# Successive replacements in an antibody against the plasmid stabilization protein from Burkholderiaceae

Target, plasmid stabilization protein (possibly one domain of it): MDLKFLHEALDRLETDAGFDHDLPQAVVRAYRKRLAVFRSATSRHDLLASRSLGMTCQAGGGRCRASLIDNFALVFEIVDDDSLVTVVSINSVESEMSI

Starting design, antibody Fv, with each chain numbered sequentially from its first residue: VH: EVQLQESGPSLVKPSQTLSLTCSVTGDSVEGLFISWIRKFPGNKLEYMGYILVTDNTYYHPSLKSRISITRDTSKNQYYLQLNSVTTEDTATYYCASTDNQVWGAGTTVTVSS VL: DIVLTQSPATLSVTPGDSVSLSCRASQSVYKFLHWYQQKSHESPRLLIKYASTLESGIPSRFSGSGSGTDFTLSINSVETEDFGMYFCQQIRNELVTFGGGTKLEIK

Predicted structure:
């Protein structure tokens, strides 16, 4: 699936090996692994079948989350035709508000 | 280069709906996510929300019951609707890219009877 | 919500002075912090992205530092064109927030 990023920093975390925004290295590596899974997948069914993602989505094709390491989560959305994933944010548990 | 411009009324009465348009022109408009921000008379900035290519929106919790952000991709236009306005909604309204690197010129809206 | 507290609220200086503006976050935003300038009757202008990266076309007298909760915008030798409002913004999560601003004014 193709990727788009809500902010340039999210794209740069993948494309620039020396760039981490002062995030823990383990979190950055987990983030890149999740993006590699998104890029290789052909549908949301492939993503849901990936047990390493631990992916959950709101009903009706809304906001999705995948677990990262150290209480971080990757927030994203998938377009209806499964052609594109929009990467929204990297949230920590301490910054997450109730839905 | 991308350019953003807000348009709409400069005066709205209390309890009415504020409706603004953001027109997007220039190169590479398809890659942009548009957000709405407002600046109050005291120079406070508030991030109002954004819209994704899915037409899904994210809104500031304080506005969630009254705000609507929509778009028309055929016109490269984005719309802000704020219902049931009060004098506290008097502000300068901006559209911007979601990374906030590109901003419109802003439009000042006064809510007054 | 992540609250950004800017200080001082107003800073009065003479052109040629060097100044530092503070932004403190209520929780860590790592380096996901931007600095903006807004002059009277203008749109906000991005100066510093990701705490310390100077935006293209911004004079080198502007610099940013910090990570986590404490951030500083520095202006080395203030020029007359630098007077106006300065805002910090955090972009760590989907709920973006701004600081209250610092007004830089001529003494």
């Amino acid at each position: 699936m193709d990727l788009k990023f809500l902010h340039e920093a999210l794209d740069r975390l993948e494309t620039d090996a020396g760039f981490d925004h002062d995030l823990p290295q383990a979190v950055v590596r987990a983030y890149r692994k999740r993006l590699a899974v998104f890029r290789s997948a052909t549908s949301r069914h492939d993503l849901l079948a990936s047990r390493s993602l631990g992916m959950t989505c709101q009903a009706g094709g809304g906001r999705c989350r995948a677990s990262l390491i150290d209480n971080f989560a990757l927030v994203f959305e998938i377009v209806d035709d499964d052609s594109l994933v929009t990467v929204v944010s990297i949230n920590s548990v301490e910054s997450e508000m109730s839905i | 280069e991308v350019q953003l411009q807000e348009s709409g009324p400069s005066l709205v009465k209390p309890s009415q709906t504020l409706s603004l348009t953001c027109s997007v022109t220039g190169d590479s408009v398809e890659g942009l996510f548009i957000s709405w921000i407002r600046k109050f008379p005291g120079n406070k900035l508030e991030y109002m929300g954004y819209i994704l290519v899915t037409d899904n929106t994210y809104y500031h919790p304080s506005l969630k019951s009254r705000i609507s952000i929509t778009r028309d991709t055929s016109k490269n236009q984005y719309y802000l609707q704020l219902n049931s306005v009060t004098t506290e909604d008097t502000a300068t309204y901006y559209c911007a890219s979601t990374d906030n690197q590109v901003w419109g010129a802003g439009t000042t809206v006064t809510v007054s009877s | 919500d992540i609250v950004l507290t800017q200080s001082p609220a107003t800073l009065s200086v003479t052109p040629g002075d060097s100044v530092s503006l503070s932004c403190r976050a209520s929780q860590s935003v790592y380096k996901f912090l931007h600095w903006y300038q807004q002059k009277s009757h203008e749109s906000p202008r991005l100066l510093i992205k990701y705490a310390s990266t100077l935006e293209s076309g911004i004079p080198s007298r502007f610099s940013g530092s910090g990570s986590g909760t404490d951030f500083t915008l520095s202006i080395n030798s203030v020029e007359t064109e630098d007077f106006g409002m300065y805002f910090c913004q955090q972009i760590r999560n989907e709920l973006v927030t701004f600081g209250g601003g610092t007004k830089l004014e001529i003494k």

Every structure and every verdict on binding below was computed; none was measured in an experiment.

## Heavy-chain Y58→Q + T98→E, light-chain Y30→L

The first design combined heavy-chain Y58→Q in CDR-H2, heavy-chain T98→E in CDR-H3 and light-chain Y30→L in CDR-L1. Together they were predicted to diminish binding, and the starting design remained the current lead. There, heavy-chain Y58 lay loosely near target R63, T98 contacted target L6 and hydrogen-bonded to its backbone, and light-chain Y30 rested against target L23 and F72. The variant's placement was too uncertain to read new contacts. Charged glutamate probably suited greasy L6 poorly, though the three effects cannot be separated.

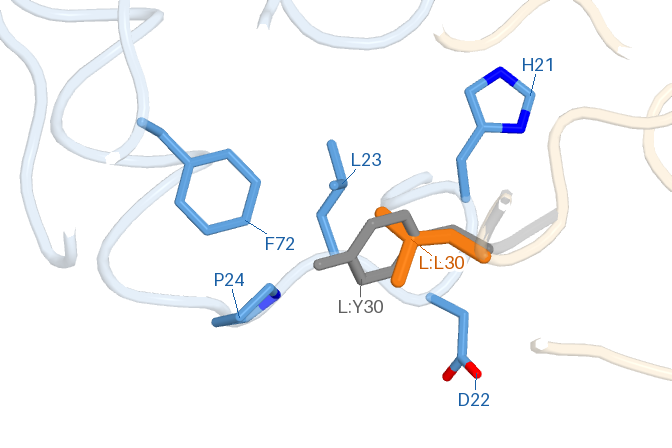
Close-up of light-chain Y30→L laid onto the earlier design's pose, with the old side chain gray, the new one orange and target residues H21, D22, L23, P24 and F72 blue. Here and below, any dashes link polar atoms that lie close in one sampled model; the discussion ignores those that don't recur across predictions.

## Heavy-chain G31→A + F33→N, light-chain Y30→F

Next came heavy-chain G31→A and F33→N, both in CDR-H1, with light-chain Y30→F. Predicted binding was weaker, and none of the three was kept. In the current lead, heavy-chain G31 only grazed target K4, while F33 covered target K4, L6 and T86; light-chain Y30 again lay against L23 and F72. No reliable pose emerged for the variant. A likely contributor was asparagine, which is smaller and more polar than the phenylalanine it replaced.

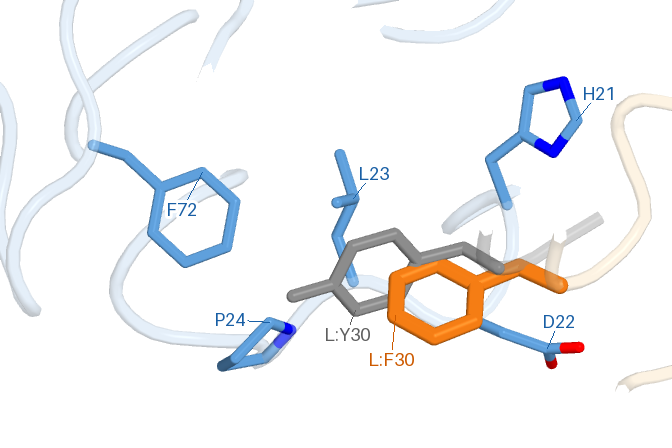
Close-up of light-chain Y30→F, with target residues H21, D22, L23, P24 and F72.

## Heavy-chain V53→L

This design carried one replacement, heavy-chain V53→L in CDR-H2. It was predicted to be helpful and became the current lead. Valine had sat loosely near target V79, L84 and T86; leucine made firm contact with target K4. Elsewhere, light-chain Y50 gained a hydrogen bond to target E8 and contact with F19. The longer side chain probably reached the surface better, including the carbon chain of the lysine.

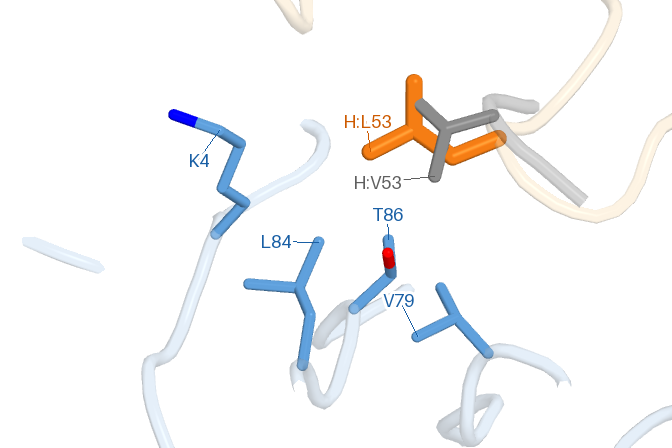
Close-up of heavy-chain V53→L, with target residues K4, V79, L84 and T86.

## Heavy-chain L52→Q, light-chain Y30→M + F32→Y

Heavy-chain L52→Q was joined by two CDR-L1 replacements, light-chain Y30→M and F32→Y. Predicted affinity fell sharply, so the current lead stood. Its heavy-chain L52 rested on target E77, light-chain Y30 on L23 and F72, and light-chain F32 on A9, H21 and L23. The model could not place the variant with confidence. Polar glutamine may have been a poor exchange for leucine, but nothing here isolates it from its two companions.

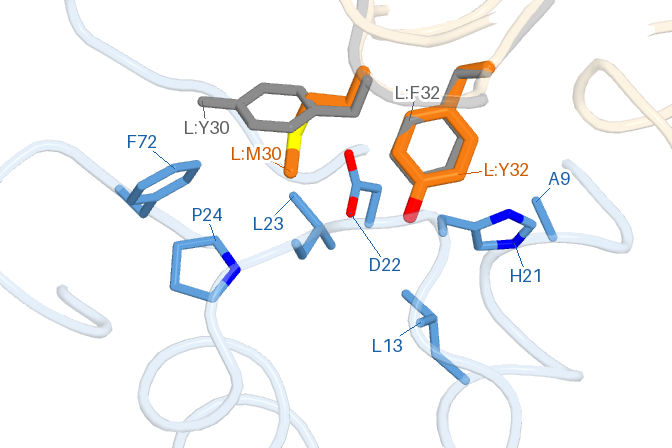
Close-up of light-chain Y30→M and F32→Y laid onto the earlier design's pose, with target residues A9, L13, H21, D22, L23, P24 and F72.

## Heavy-chain T54→S + D99→E, light-chain L95→Y

Three replacements followed: heavy-chain T54→S in CDR-H2, heavy-chain D99→E in CDR-H3 and light-chain L95→Y in CDR-L3. Predicted binding was stronger, and all three were carried forward. Serine kept the hydrogen bond to target E77 but lost threonine's contact with E77 and V79. Residue 95 had no steady target contact before or after. Heavy-chain Y58 gained contact with E77 and a hydrogen bond to it, whereas T98 lost its bond to the backbone of L6. The acid at position 99 moved from the vicinity of target E8 towards K4, probably a better match of charge.

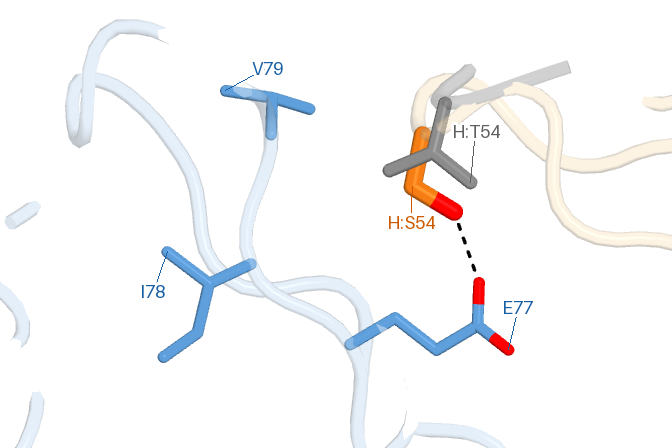
Close-up of heavy-chain T54→S, with target residues E77, I78 and V79.

## Light-chain F32→S + I91→V + N93→S

All the changes now fell in the light chain: F32→S in CDR-L1, with I91→V and N93→S in CDR-L3. The combination was predicted to be severely harmful and was dropped. In the current lead, F32 lay against target H7, H21 and L23, I91 covered H7, and N93 skimmed S89 and N91. The variant's pose was unresolved. All three side chains became smaller, so lost contact area is a plausible cause.

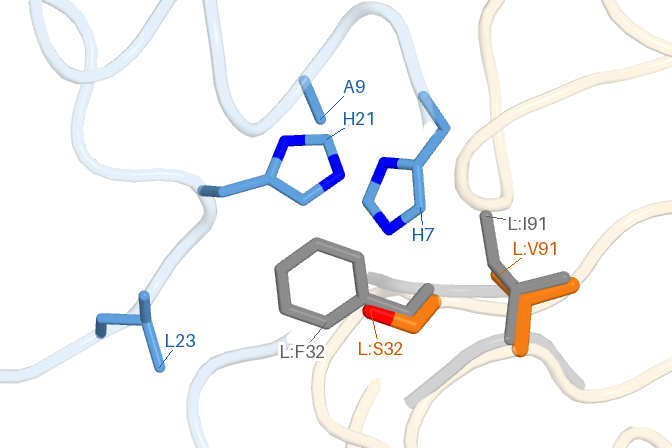
Close-up of light-chain F32→S and I91→V laid onto the earlier design's pose, with target residues H7, A9, H21 and L23.

## Light-chain I91→V + V96→L

Light-chain I91→V returned, now paired with V96→L, also in CDR-L3. Predicted binding was much weaker, and the current lead was unchanged. Yet valine still contacted target H7 and even gained a backbone hydrogen bond to it, while L96, previously without a steady partner, came loosely near L6. The backbone bonding of light-chain K31 to target H21 merely changed form. These contacts do not explain so large a drop.

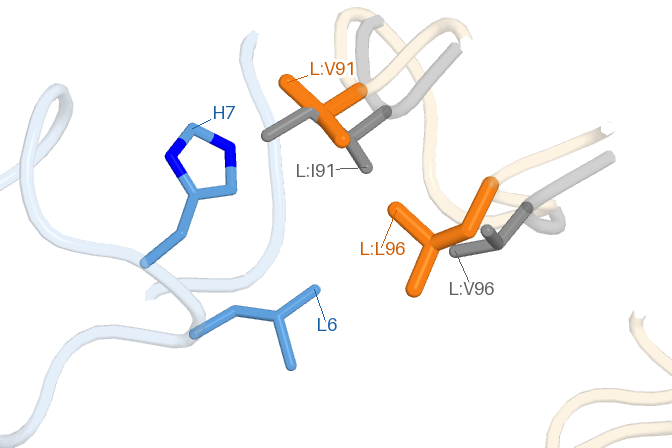
Close-up of light-chain I91→V and V96→L, with target residues L6 and H7.

## Light-chain F32→S

Light-chain F32→S was then made alone. It was predicted to diminish binding, and phenylalanine stayed. Serine formed a hydrogen bond to target H21 but gave up the aromatic contact with H7, H21 and L23. Heavy-chain Y58 also lost contact with E77, light-chain K31 its backbone bond to H21, and light-chain Y50 its contact with E8. One polar bond probably could not repay the lost aromatic surface.

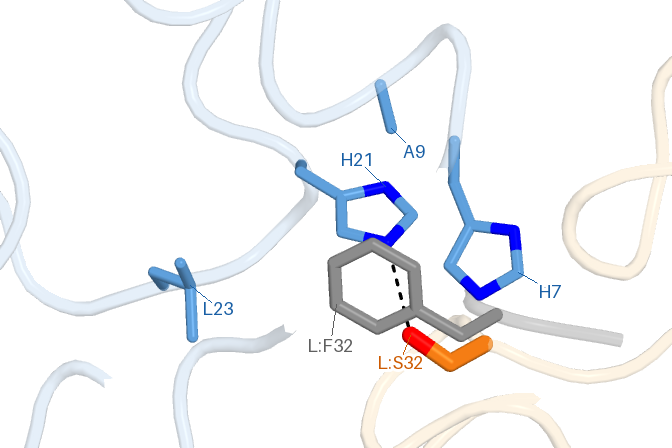
Close-up of light-chain F32→S, with target residues H7, A9, H21 and L23.

## Heavy-chain N56→S + Y58→V, light-chain V96→L

Two CDR-H2 replacements, heavy-chain N56→S and Y58→V, were combined with light-chain V96→L. Predicted affinity rose, and the design became the current lead. Serine 56 touched target G62 and hydrogen-bonded to E77, which asparagine had only contacted. Valine 58 kept contact with R63 but lost tyrosine's contact with, and hydrogen bond to, E77. Light-chain L96 again came loosely near L6. Heavy-chain L52 gained contact with V88, and L53 and S54 each gained a backbone hydrogen bond to E77. The smaller side chains may have let this loop settle closer.

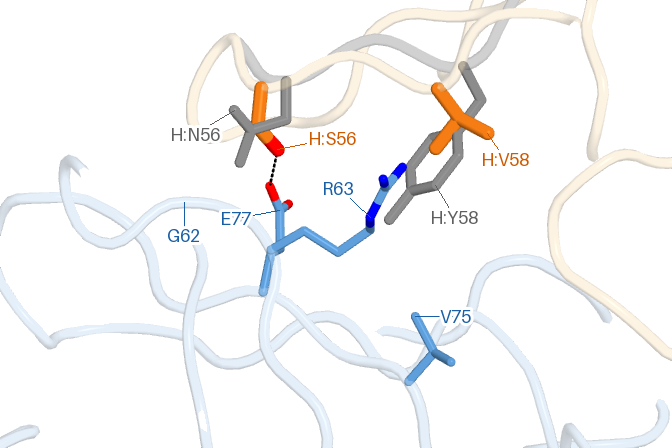
Close-up of heavy-chain N56→S and Y58→V, with target residues G62, R63, V75 and E77.

## Heavy-chain F33→V, light-chain R92→L + N93→S

Heavy-chain F33→V accompanied light-chain R92→L and N93→S, both in CDR-L3. The set was predicted to be harmful and was discarded. Valine 33 held on to target L6 but lost K4 and T86. Light-chain residue 92 remained a loose neighbour of the target's S89 to N91 stretch, and residue 93 went from firm to slight contact with N91. Heavy-chain L52 gained R63, L53 gained V79 and light-chain E94 gained a salt bridge with R63, while heavy-chain S56 lost its bond to E77. The smaller side chain at position 33 probably covered too little surface.

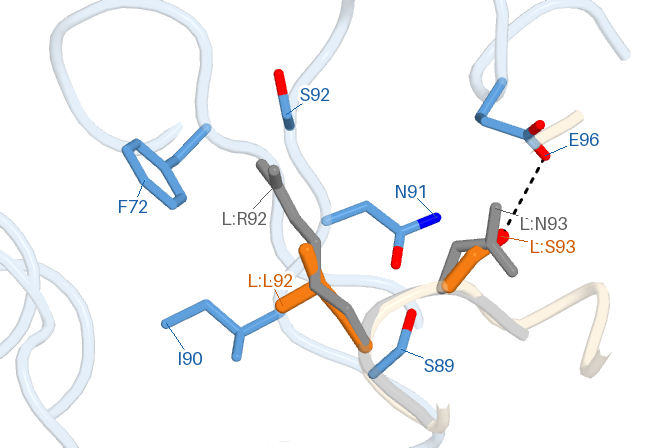
Close-up of light-chain R92→L and N93→S, with target residues F72, S89, I90, N91, S92 and E96.

## Heavy-chain G31→Y, light-chain N93→H + E94→D

Here heavy-chain G31→Y was combined with light-chain N93→H and E94→D. Predicted binding was far weaker, and the current lead survived intact. Tyrosine 31 gained contact with target K4 and L84 and a hydrogen bond to D80. Light-chain D94 exchanged a hydrogen bond to N91 for a salt bridge with R63, and H93 touched the target only lightly. Meanwhile, heavy-chain L53 lost K4, and both L53 and S54 lost their backbone bonds to E77. Bulky tyrosine may have pushed the neighbouring loop away.

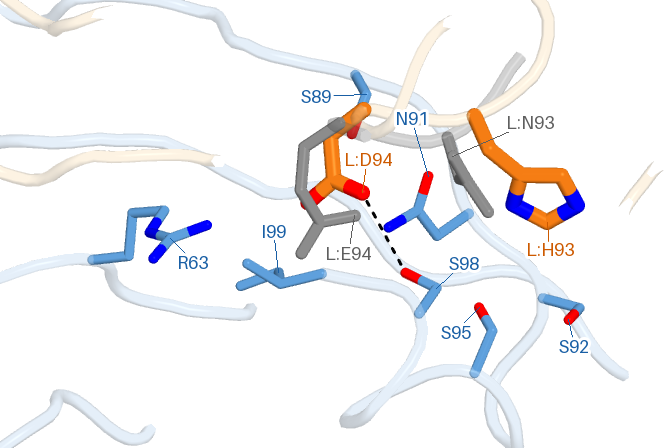
Close-up of light-chain N93→H and E94→D, with target residues R63, S89, N91, S92, S95, S98 and I99.

## Heavy-chain L52→I + S56→E + E99→D

Three heavy-chain replacements were tested together: L52→I and S56→E in CDR-H2, and E99→D in CDR-H3. They were predicted to diminish binding greatly, and none was retained. Previously, L52 had rested on target E77 and V88, S56 had touched G62 and bonded to E77, and E99 had hovered near K4, F5 and L6. The variant's own contacts could not be trusted. Glutamate at 56 would have put a negative charge beside negatively charged E77, a likely source of repulsion.

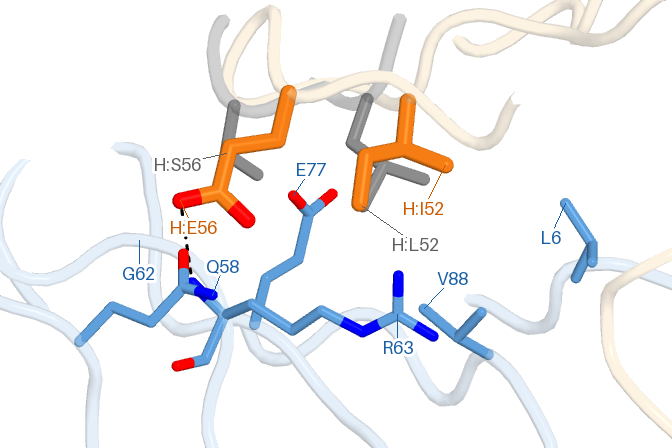
Close-up of heavy-chain L52→I and S56→E, with target residues L6, Q58, G62, R63, E77 and V88.

## Light-chain E94→I

Light-chain E94→I was tried by itself in CDR-L3. Predicted affinity fell steeply, and glutamate was kept. It had hydrogen-bonded to target N91; isoleucine instead touched I99. Heavy-chain L53 lost its backbone bond to E77, light-chain K31 its backbone bond to H21, and light-chain Y50 its bond to H7. An uncharged, greasy side chain probably could not replace the acid in this polar setting.

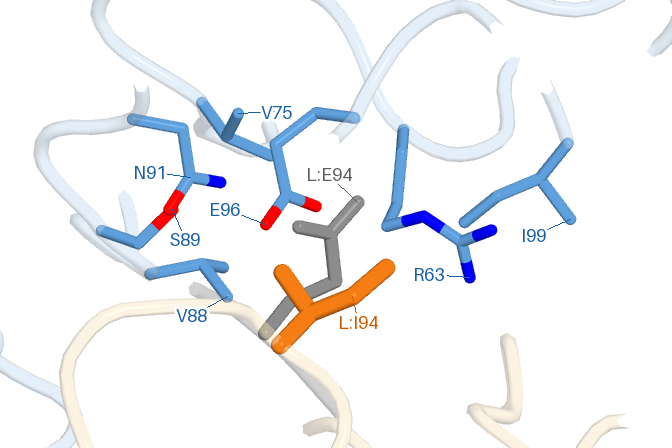
Close-up of light-chain E94→I, with target residues R63, V75, V88, S89, N91, E96 and I99.

## Heavy-chain T98→I, light-chain R92→K

Heavy-chain T98→I in CDR-H3 was paired with light-chain R92→K in CDR-L3. The pair was predicted to boost binding and was adopted. Isoleucine, like threonine, contacted target L6. Lysine 92 hydrogen-bonded to S92 and the backbone of I90, where arginine had made only loose contact. Heavy-chain L52 gained R63, E99 gained a salt bridge with K4, and S56 exchanged its bond to E77 for one to the backbone of R63. Greasier isoleucine probably suited L6 well, but the pair was not separated.

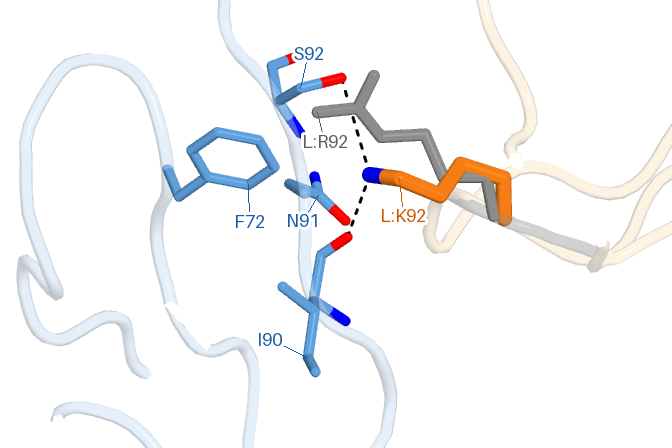
Close-up of light-chain R92→K, with target residues F72, I90, N91 and S92.

## Light-chain K49→Y + N93→L

Light-chain K49→Y, in the framework, was combined with N93→L in CDR-L3. Predicted binding was weaker, and the current lead was retained. Tyrosine 49 touched target E8 and hydrogen-bonded to R12, but lysine's salt bridge with E8 was gone. Leucine 93 lost asparagine's contact with N91 and its bond to the backbone of S92. The pose also shifted: heavy-chain L53 exchanged K4 for V79 and T86. Loss of the positive charge facing E8 probably contributed.

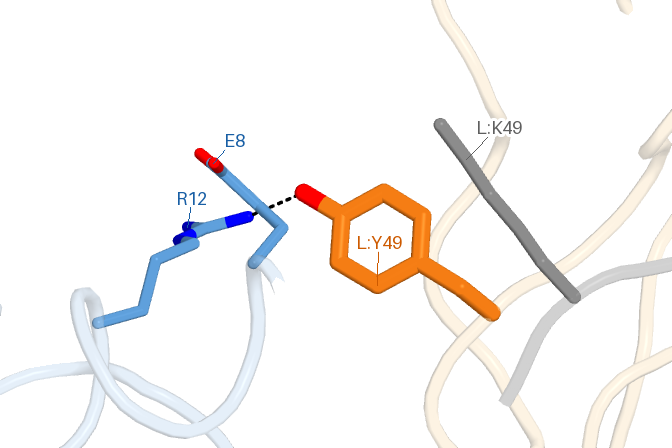
Close-up of light-chain K49→Y, with target residues E8 and R12.

## The final design

The best design was therefore the one completed by heavy-chain T98→I and light-chain R92→K. Its predicted binding was far stronger than that of the starting design, and its modelled interface was confident. Besides that pair, it carried heavy-chain V53→L, T54→S, N56→S, Y58→V and D99→E, and light-chain L95→Y and V96→L.

Final design: VH: EVQLQESGPSLVKPSQTLSLTCSVTGDSVEGLFISWIRKFPGNKLEYMGYILLSDSTVYHPSLKSRISITRDTSKNQYYLQLNSVTTEDTATYYCASIENQVWGAGTTVTVSS VL: DIVLTQSPATLSVTPGDSVSLSCRASQSVYKFLHWYQQKSHESPRLLIKYASTLESGIPSRFSGSGSGTDFTLSINSVETEDFGMYFCQQIKNEYLTFGGGTKLEIK

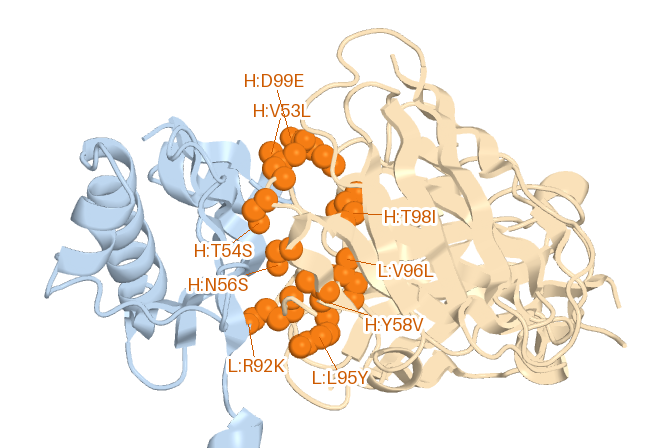
The whole final complex, with the target pale blue, the binder pale orange and the side chains that differ from the start shown as orange spheres.

## What this target wants from a binder

The predictions favored a greasy heavy-chain centre around target L6 and K4. Phenylalanine at 33 looked valuable, since designs with asparagine or valine there fell, though always in company. Leucine at 53 earned its place alone. Leucine at 52 is best kept, and small serines at 54 and 56 suited the stretch near E77; an added acid at 56 is best avoided. Glutamate at 99 paired well with K4.

On the light chain, the clearest needs were an aromatic at 32, facing H7, H21 and L23, and an acid at 94, near R63 and N91: F32→S and E94→I each failed alone. More tentatively, tyrosine at 30, isoleucine at 91 and asparagine at 93 deserve keeping, because every design that changed them fell, always alongside other replacements. Lysine suited position 49, opposite E8, and position 92, beside I90 and S92. What the predictions disfavored was trimming the greasy contacts, removing charges that have partners, or placing acid beside acid.